# Side-chain replacements in a minibinder against a Bacteroidota response regulatory domain

Target, a response regulatory domain-containing protein from Bacteroidota: MKKINSLYVIDDDRIYHFLLKNLFKQNGIDVKTSFFSNGHEAIEALRKDKAGDDVPDLILLDVNMPIMNGWQFLEEYTRLKEMLPKSSVIYMISSSNDIVDINKAKGYNTIVKDYFLKPICKEDLDKIFVAGLS

Starting design, a 68-residue minibinder: GPEERARAVAAHAEVIRRGLRGFRERGQLENMLELLELAVEQYKREGYDPKYVREFERRRARVRRELQ

Folding the sequences together gives this model.
Amino acid sequence: MKKINSLYVIDDDRIYHFLLKNLFKQNGIDVKTSFFSNGHEAIEALRKDKAGDDVPDLILLDVNMPIMNGWQFLEEYTRLKEMLPKSSVIYMISSSNDIVDINKAKGYNTIVKDYFLKPICKEDLDKIFVAGLS
Amino acid sequence: GPEERARAVAAHAEVIRRGLRGFRERGQLENMLELLELAVEQYKREGYDPKYVREFERRRARVRRELQ
């Protein structure tokens, strides 16, 4: 079984940060979580990690953010990952089921594993944290 | 445009409502109160449609009474 030890949450929404922390606590999920308010802060964190010790196993990526949105993050991450010691599993998270965004996420299927509606629920957690079992 | 913003705010309010339903199902009234405090603070600061602040303030008052 593949264990998830570290997570980036890239989302400018403080309410979502609160909801997600509570969902983890309620489900006994103990994972080192770093919160970023935009894609740029997260990209800079990945670039500064010369030893790769803080490269996350998992990234939860919001679509709509200021400064660097989720799509811009994906473009930059695609270039950066060639220089990282490991790659992260990325799930995109959105407040709506806009079919245009869902189809666009499918265009990134080599790095984006799935697309979920905010707030994520227990069923989503099961997919995210046990995906390595299937 | 104004229509896109209104839809985005409505979607965000629905995220809050889903969170409140989850906490209520688990009997977690203190978490509901904290979520409502965050929502009222953010919606006032951002100047979103006052109907959302009124809704969240009413819900907050109800949860406060339930906690007494």

The site centred on a target helix carrying the nonpolar residues Ile15, Phe18 and Leu19, with Asp13 and Arg14 toward one end and Asn22 and Gln26 toward the other. A separate target loop contributed Pro119. The binder met this surface with the first two of its three helices.

All structures and binding effects described here are model predictions, and experiments might show something different. Each step was made on the best design so far and compared with it. Residues belong to the binder unless marked as the target's.

## The two contact helices and the periphery

The first step, glutamate in place of His12 on helix 1, was predicted to diminish binding greatly. The histidine had rested against target Asp13 and hydrogen-bonded to it, whereas the variant had no reliable bound structure. Facing one carboxylate with another probably exchanged that bond for repulsion.

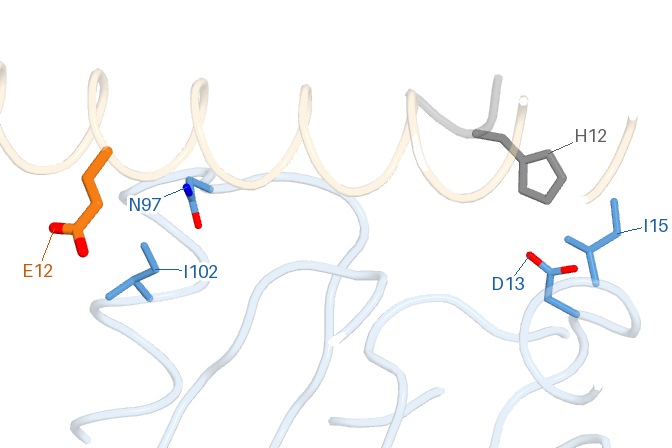
Glutamate (orange) in place of His12 (gray), overlaid on the earlier pose, with target Asp13, Ile15, Asn97 and Ile102 in blue. Here and below, any dashes link polar atoms that lie close in one sampled model; the text follows the consensus of the predictions, so the two can differ.

Tryptophan in place of Leu38 on helix 2 was also predicted to diminish binding sharply. Leucine had lain against target Phe18, and after the replacement the binder could not be placed with confidence. Aromatic rings often pair well, but the indole may have been too large for this space.

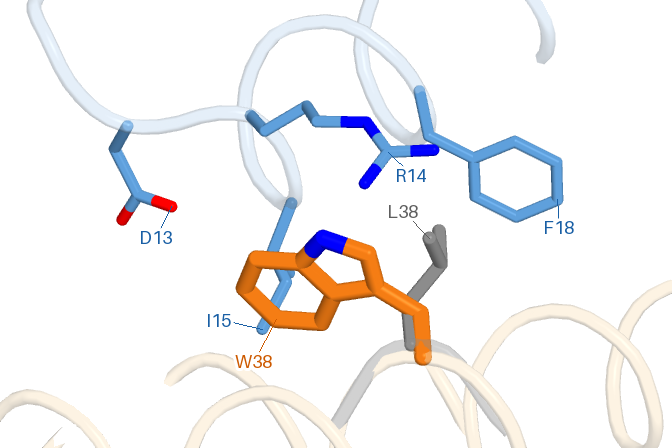
Tryptophan in place of Leu38, overlaid on the earlier pose beside target Asp13, Arg14, Ile15 and Phe18.

Aspartate in place of Gly1 at the amino terminus, together with glutamate in place of Arg62 on helix 3, was predicted to boost binding, and both were carried forward. Neither position touched the target consistently before or after, so contacts did not explain the gain. The binder became more negative, but the effect could not be assigned to either replacement.

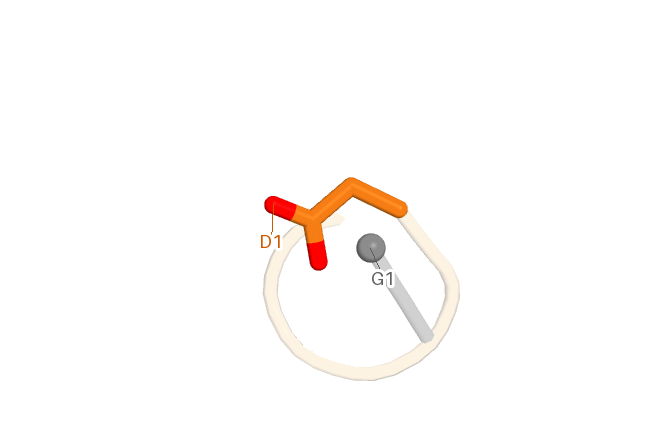
Aspartate in place of Gly1, with no target residue near enough to be drawn.

With phenylalanine in place of Leu35 on helix 2, predicted binding diminished. Leucine had nestled against target Phe18 and Leu19, and the ring kept both partners while also reaching target Ile15. The wider reach brought no benefit, which suggested that shape mattered more here than added contact. Leu35 was retained.

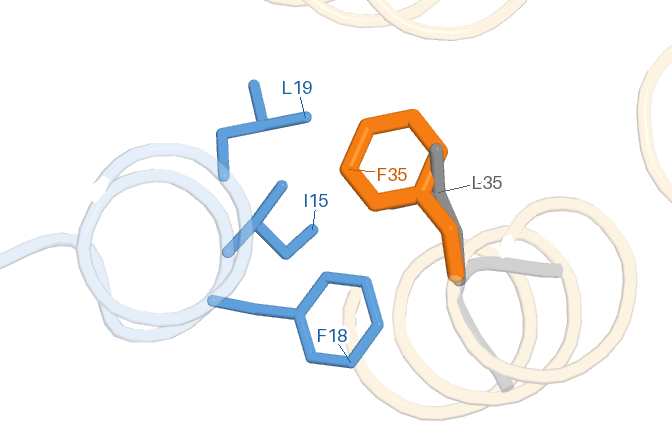
Phenylalanine in place of Leu35, with target Ile15, Phe18 and Leu19.

## Helix 1 and its neighbours

The next step combined isoleucine in place of His12 with histidine in place of Val15, and was predicted to diminish binding greatly. In the best design so far, His12 hydrogen-bonded to target Asp13 and touched target Ile15, while Val15 lay against target Lys118 and Pro119. No dependable complex emerged for the variant. Losing the hydrogen bond, setting a polar ring against the proline, or both could have been responsible.

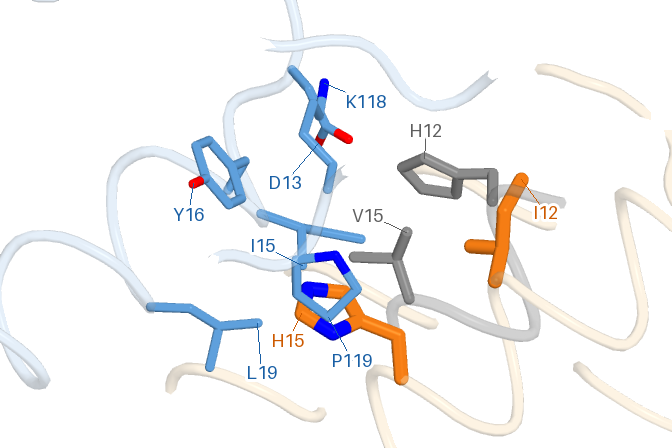
Isoleucine in place of His12 and histidine in place of Val15, with target residues including Asp13, Ile15, Lys118 and Pro119.

Predicted binding also fell steeply when isoleucine in place of His12 was paired with tryptophan in place of Arg18. Arg18 had hydrogen-bonded to the backbone of target Lys118 and leaned on target Pro119, so two hydrogen-bonding residues were removed at once, and the binder's position became uncertain. Every variant lacking His12 had fared badly, although isoleucine was never tested alone.

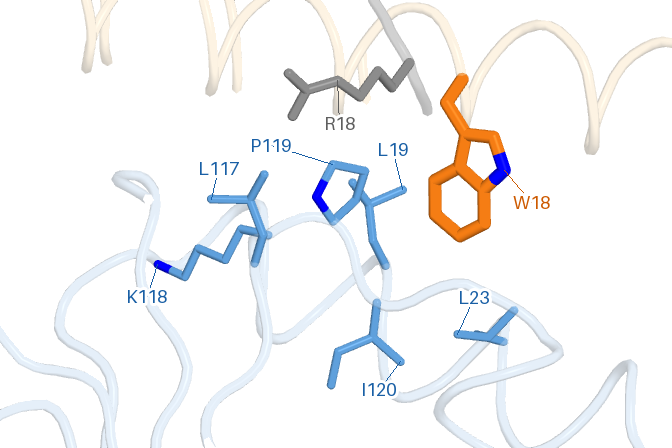
Tryptophan in place of Arg18, with target residues including Leu117, Lys118, Pro119 and Ile120.

Valine in place of Ile16 on helix 1, with glutamate in place of Ala39 on helix 2, was predicted to diminish binding severely. Ile16 had packed against target Ile15, which Ala39 only grazed, and the variant gave no trustworthy pose. Shortening one neighbour of this nonpolar target residue and charging another may each have been costly, but their effects were not separated.

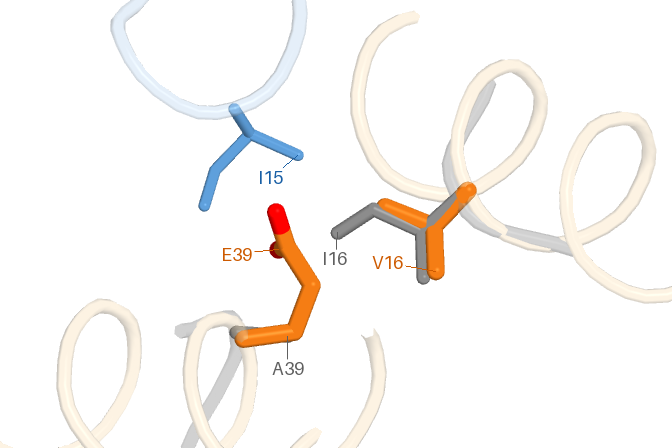
Valine in place of Ile16 and glutamate in place of Ala39, with target Ile15.

## Helix 2 along the target helix, and helix 3

Tryptophan in place of Leu35 was predicted to diminish binding greatly. The leucine's contacts with target Phe18 and Leu19 gave way to a poorly defined complex. The penalty exceeded that for phenylalanine, consistent with a space that tolerated rings less as they grew.

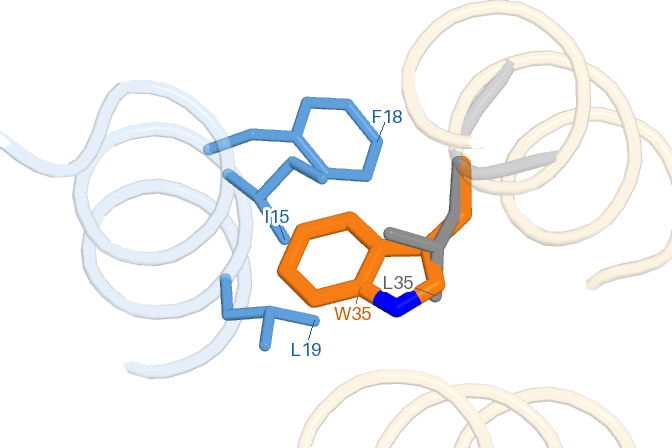
Tryptophan in place of Leu35, overlaid on the earlier pose beside target Ile15, Phe18 and Leu19.

Lysine in place of Gln42, farther along helix 2, was predicted to boost binding and became part of the best design so far. Glutamine had only brushed target Asp13 and Ile15, whereas lysine settled against target Ile15. Elsewhere, Asn31 gained contact with target Phe18. The lysine's long hydrocarbon stem probably covered nonpolar surface, and its charge may have suited the nearby aspartate, although no salt bridge was seen.

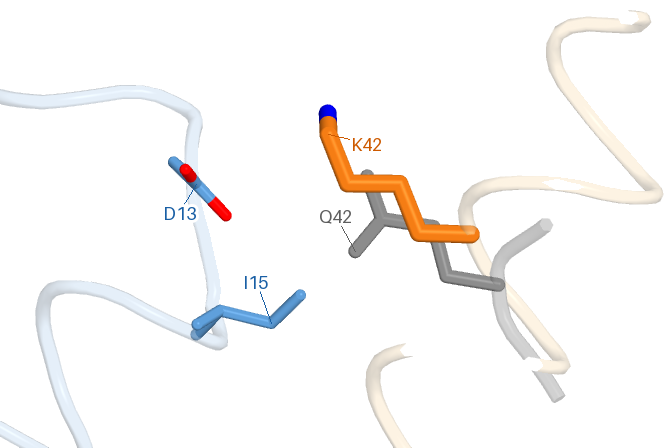
Lysine in place of Gln42, with target Asp13 and Ile15.

Serine in place of Leu35 strongly diminished predicted binding. Where leucine had sat firmly on target Phe18 and Leu19, the small polar side chain scarcely reached them. The position therefore seemed to need enough nonpolar bulk to fill the gap, as well as having an upper limit on size.

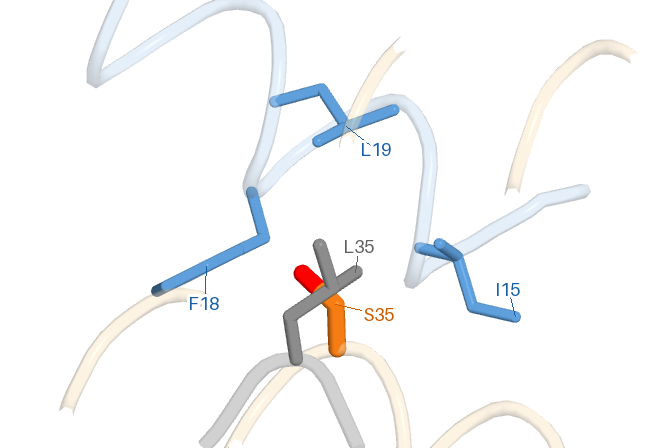
Serine in place of Leu35, with target Ile15, Phe18 and Leu19.

Isoleucine in place of Val53 on helix 3 left predicted binding about the same and was not kept. Neither side chain made lasting contact with the target, so one extra carbon presumably had little to act on.

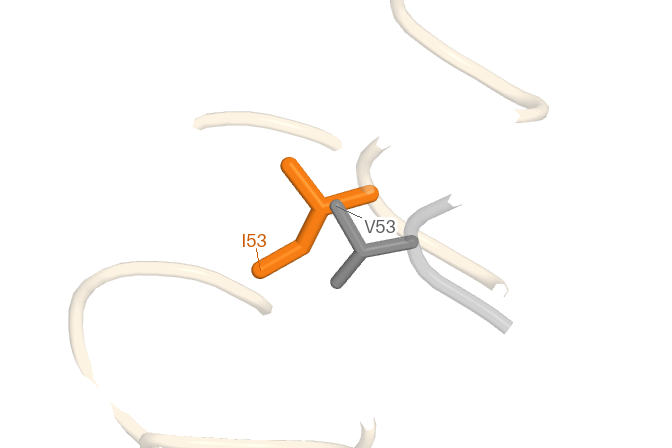
Isoleucine in place of Val53, with no target residue near enough to be drawn.

Glutamine in place of Ala39 and glutamate in place of Lys42 were together predicted to diminish binding greatly. Ala39 had skimmed target Ile15 and Lys42 had packed against it, but the variant could not be positioned reliably. Reversing the charge near target Asp13 was one plausible cause and crowding by glutamine another. The step did not distinguish them.

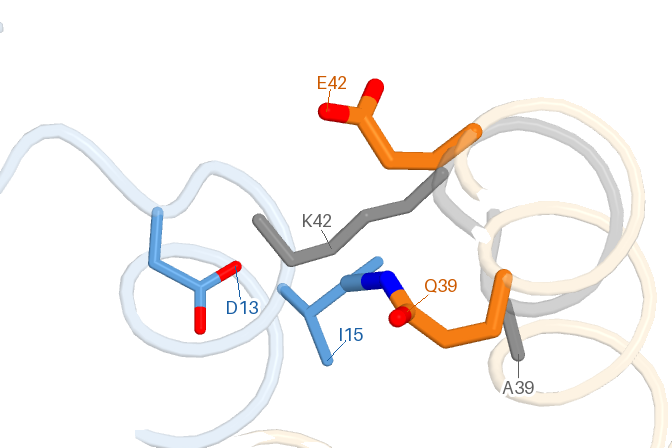
Glutamine in place of Ala39 and glutamate in place of Lys42, with target Asp13 and Ile15.

Tryptophan in place of Leu35 was then tried on the design containing Lys42, and was again predicted to diminish binding sharply. As before, leucine's packing against target Phe18 and Leu19 was exchanged for an uncertain pose. The gain from Lys42 evidently did not make the large ring acceptable.

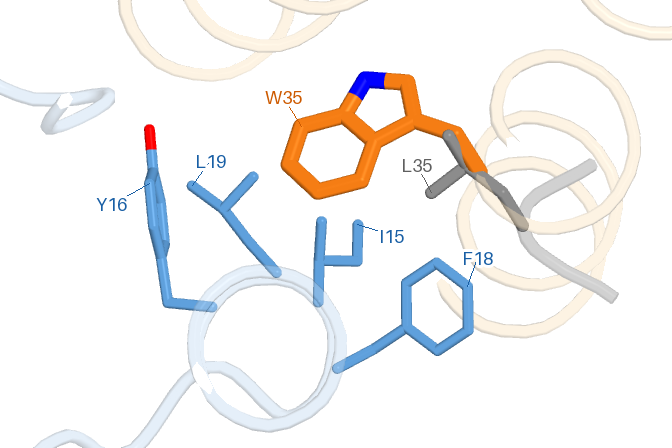
Tryptophan in place of Leu35, with target Ile15, Tyr16, Phe18 and Leu19.

Leucine in place of Ala11 on helix 1, combined with lysine in place of Leu35, was predicted to diminish binding by a wide margin. Ala11 had made only glancing contact with target Ser95, while Leu35 had covered target Phe18 and Leu19. No convincing bound arrangement remained. Burying a charge on that nonpolar patch was the likelier cause, given the other replacements of Leu35, but a contribution from Leu11 could not be excluded.

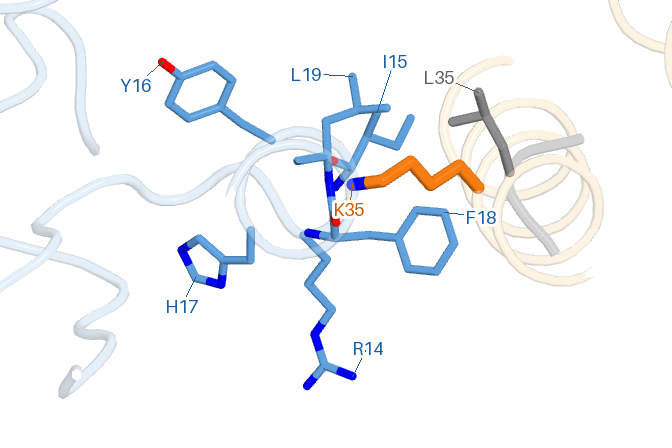
Lysine in place of Leu35, overlaid on the earlier pose beside target residues including Ile15, Phe18 and Leu19.

Predicted binding was essentially unchanged with alanine in place of Glu62, so glutamate stayed. Neither residue engaged the target steadily from this helix 3 position. The earlier gain thus seemed not to require a negative charge here, and may have come from Asp1 or from removing the arginine.

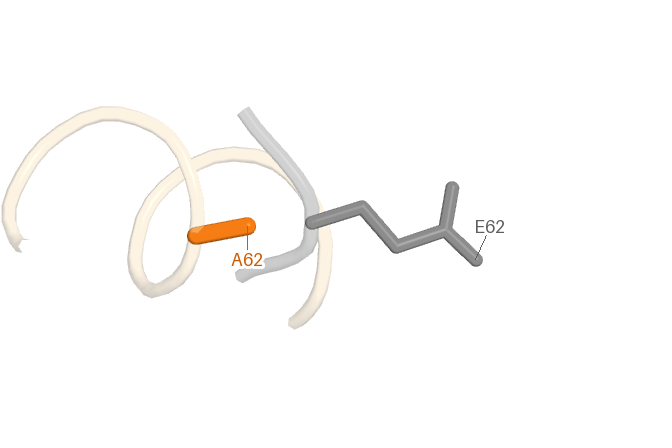
Alanine in place of Glu62, with no target residue near enough to be drawn.

## Opposite target Leu19 and Phe18

Alanine in place of Gly19 on helix 1 was predicted to boost binding and was carried forward. Glycine had hardly reached target Leu19, and the new methyl group rested against it. Leu35 also gained contact with target Ile15, while Arg26 stopped packing against target Gln26. The methyl probably filled a small gap, and alanine's greater preference for helices may have helped.

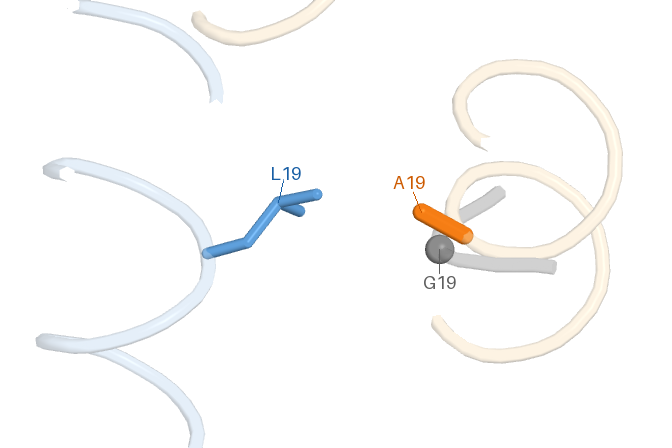
Alanine in place of the binder's Gly19, with target Leu19.

Proline in place of Leu38 was predicted to diminish binding greatly. Leucine had by then lain against target Arg14 and Phe18, whereas proline merely grazed target Ile15. His12 lost contact with target Tyr16, and Ile16 and Leu35 both lost target Ile15, suggesting that proline, which lacks a backbone amide hydrogen, distorted helix 2 or shifted the binder. Arg18 regained target Pro119, and Arg26 and Gln28 hydrogen-bonded to target Gln26, but these contacts did not compensate.

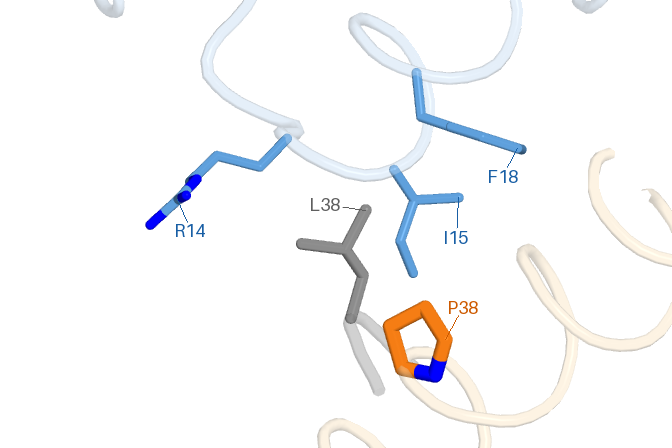
Proline in place of Leu38, with target Arg14, Ile15 and Phe18.

## The interface as a whole

The best design overall carried Asp1, Ala19, Lys42 and Glu62. Together these replacements were predicted to boost binding greatly over the start, and the interface was modelled with confidence.

Final sequence: DPEERARAVAAHAEVIRRALRGFRERGQLENMLELLELAVEKYKREGYDPKYVREFERRRAEVRRELQ

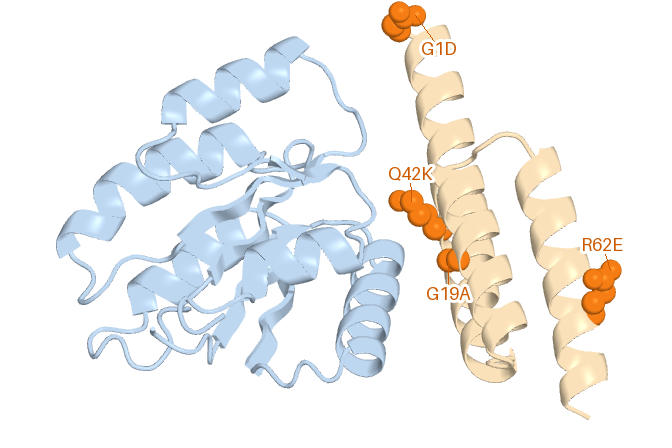
The final complex, with the target in pale blue, the binder in pale orange and the side chains that differ from the start as orange spheres.

The predictions favored a closely fitted nonpolar surface over target Ile15, Phe18 and Leu19, supplied by the binder's Ile16, Ala19, Phe23, Leu35 and Leu38. Leucine was preferred to every alternative tried at positions 35 and 38, and alanine to glycine at position 19. Val15 added a small nonpolar contact with target Pro119, and Glu34 flanked target Phe18.

Around that core, the favored design matched the target's polar groups. His12 hydrogen-bonded to target Asp13 and touched target Tyr16, and the long, positive Lys42 lay against target Asp13 and Ile15. Asn31 hydrogen-bonded to target Asn22 and Glu41 formed a salt bridge with target Arg14, although these two binder residues, like Phe23 and Glu34, were never varied.

The predictions disfavored aromatic rings or serine at position 35, tryptophan or proline at position 38, and an acid at position 12. Paired replacements argued more tentatively against a charge at position 35, an acid at position 42 and larger polar residues at position 39.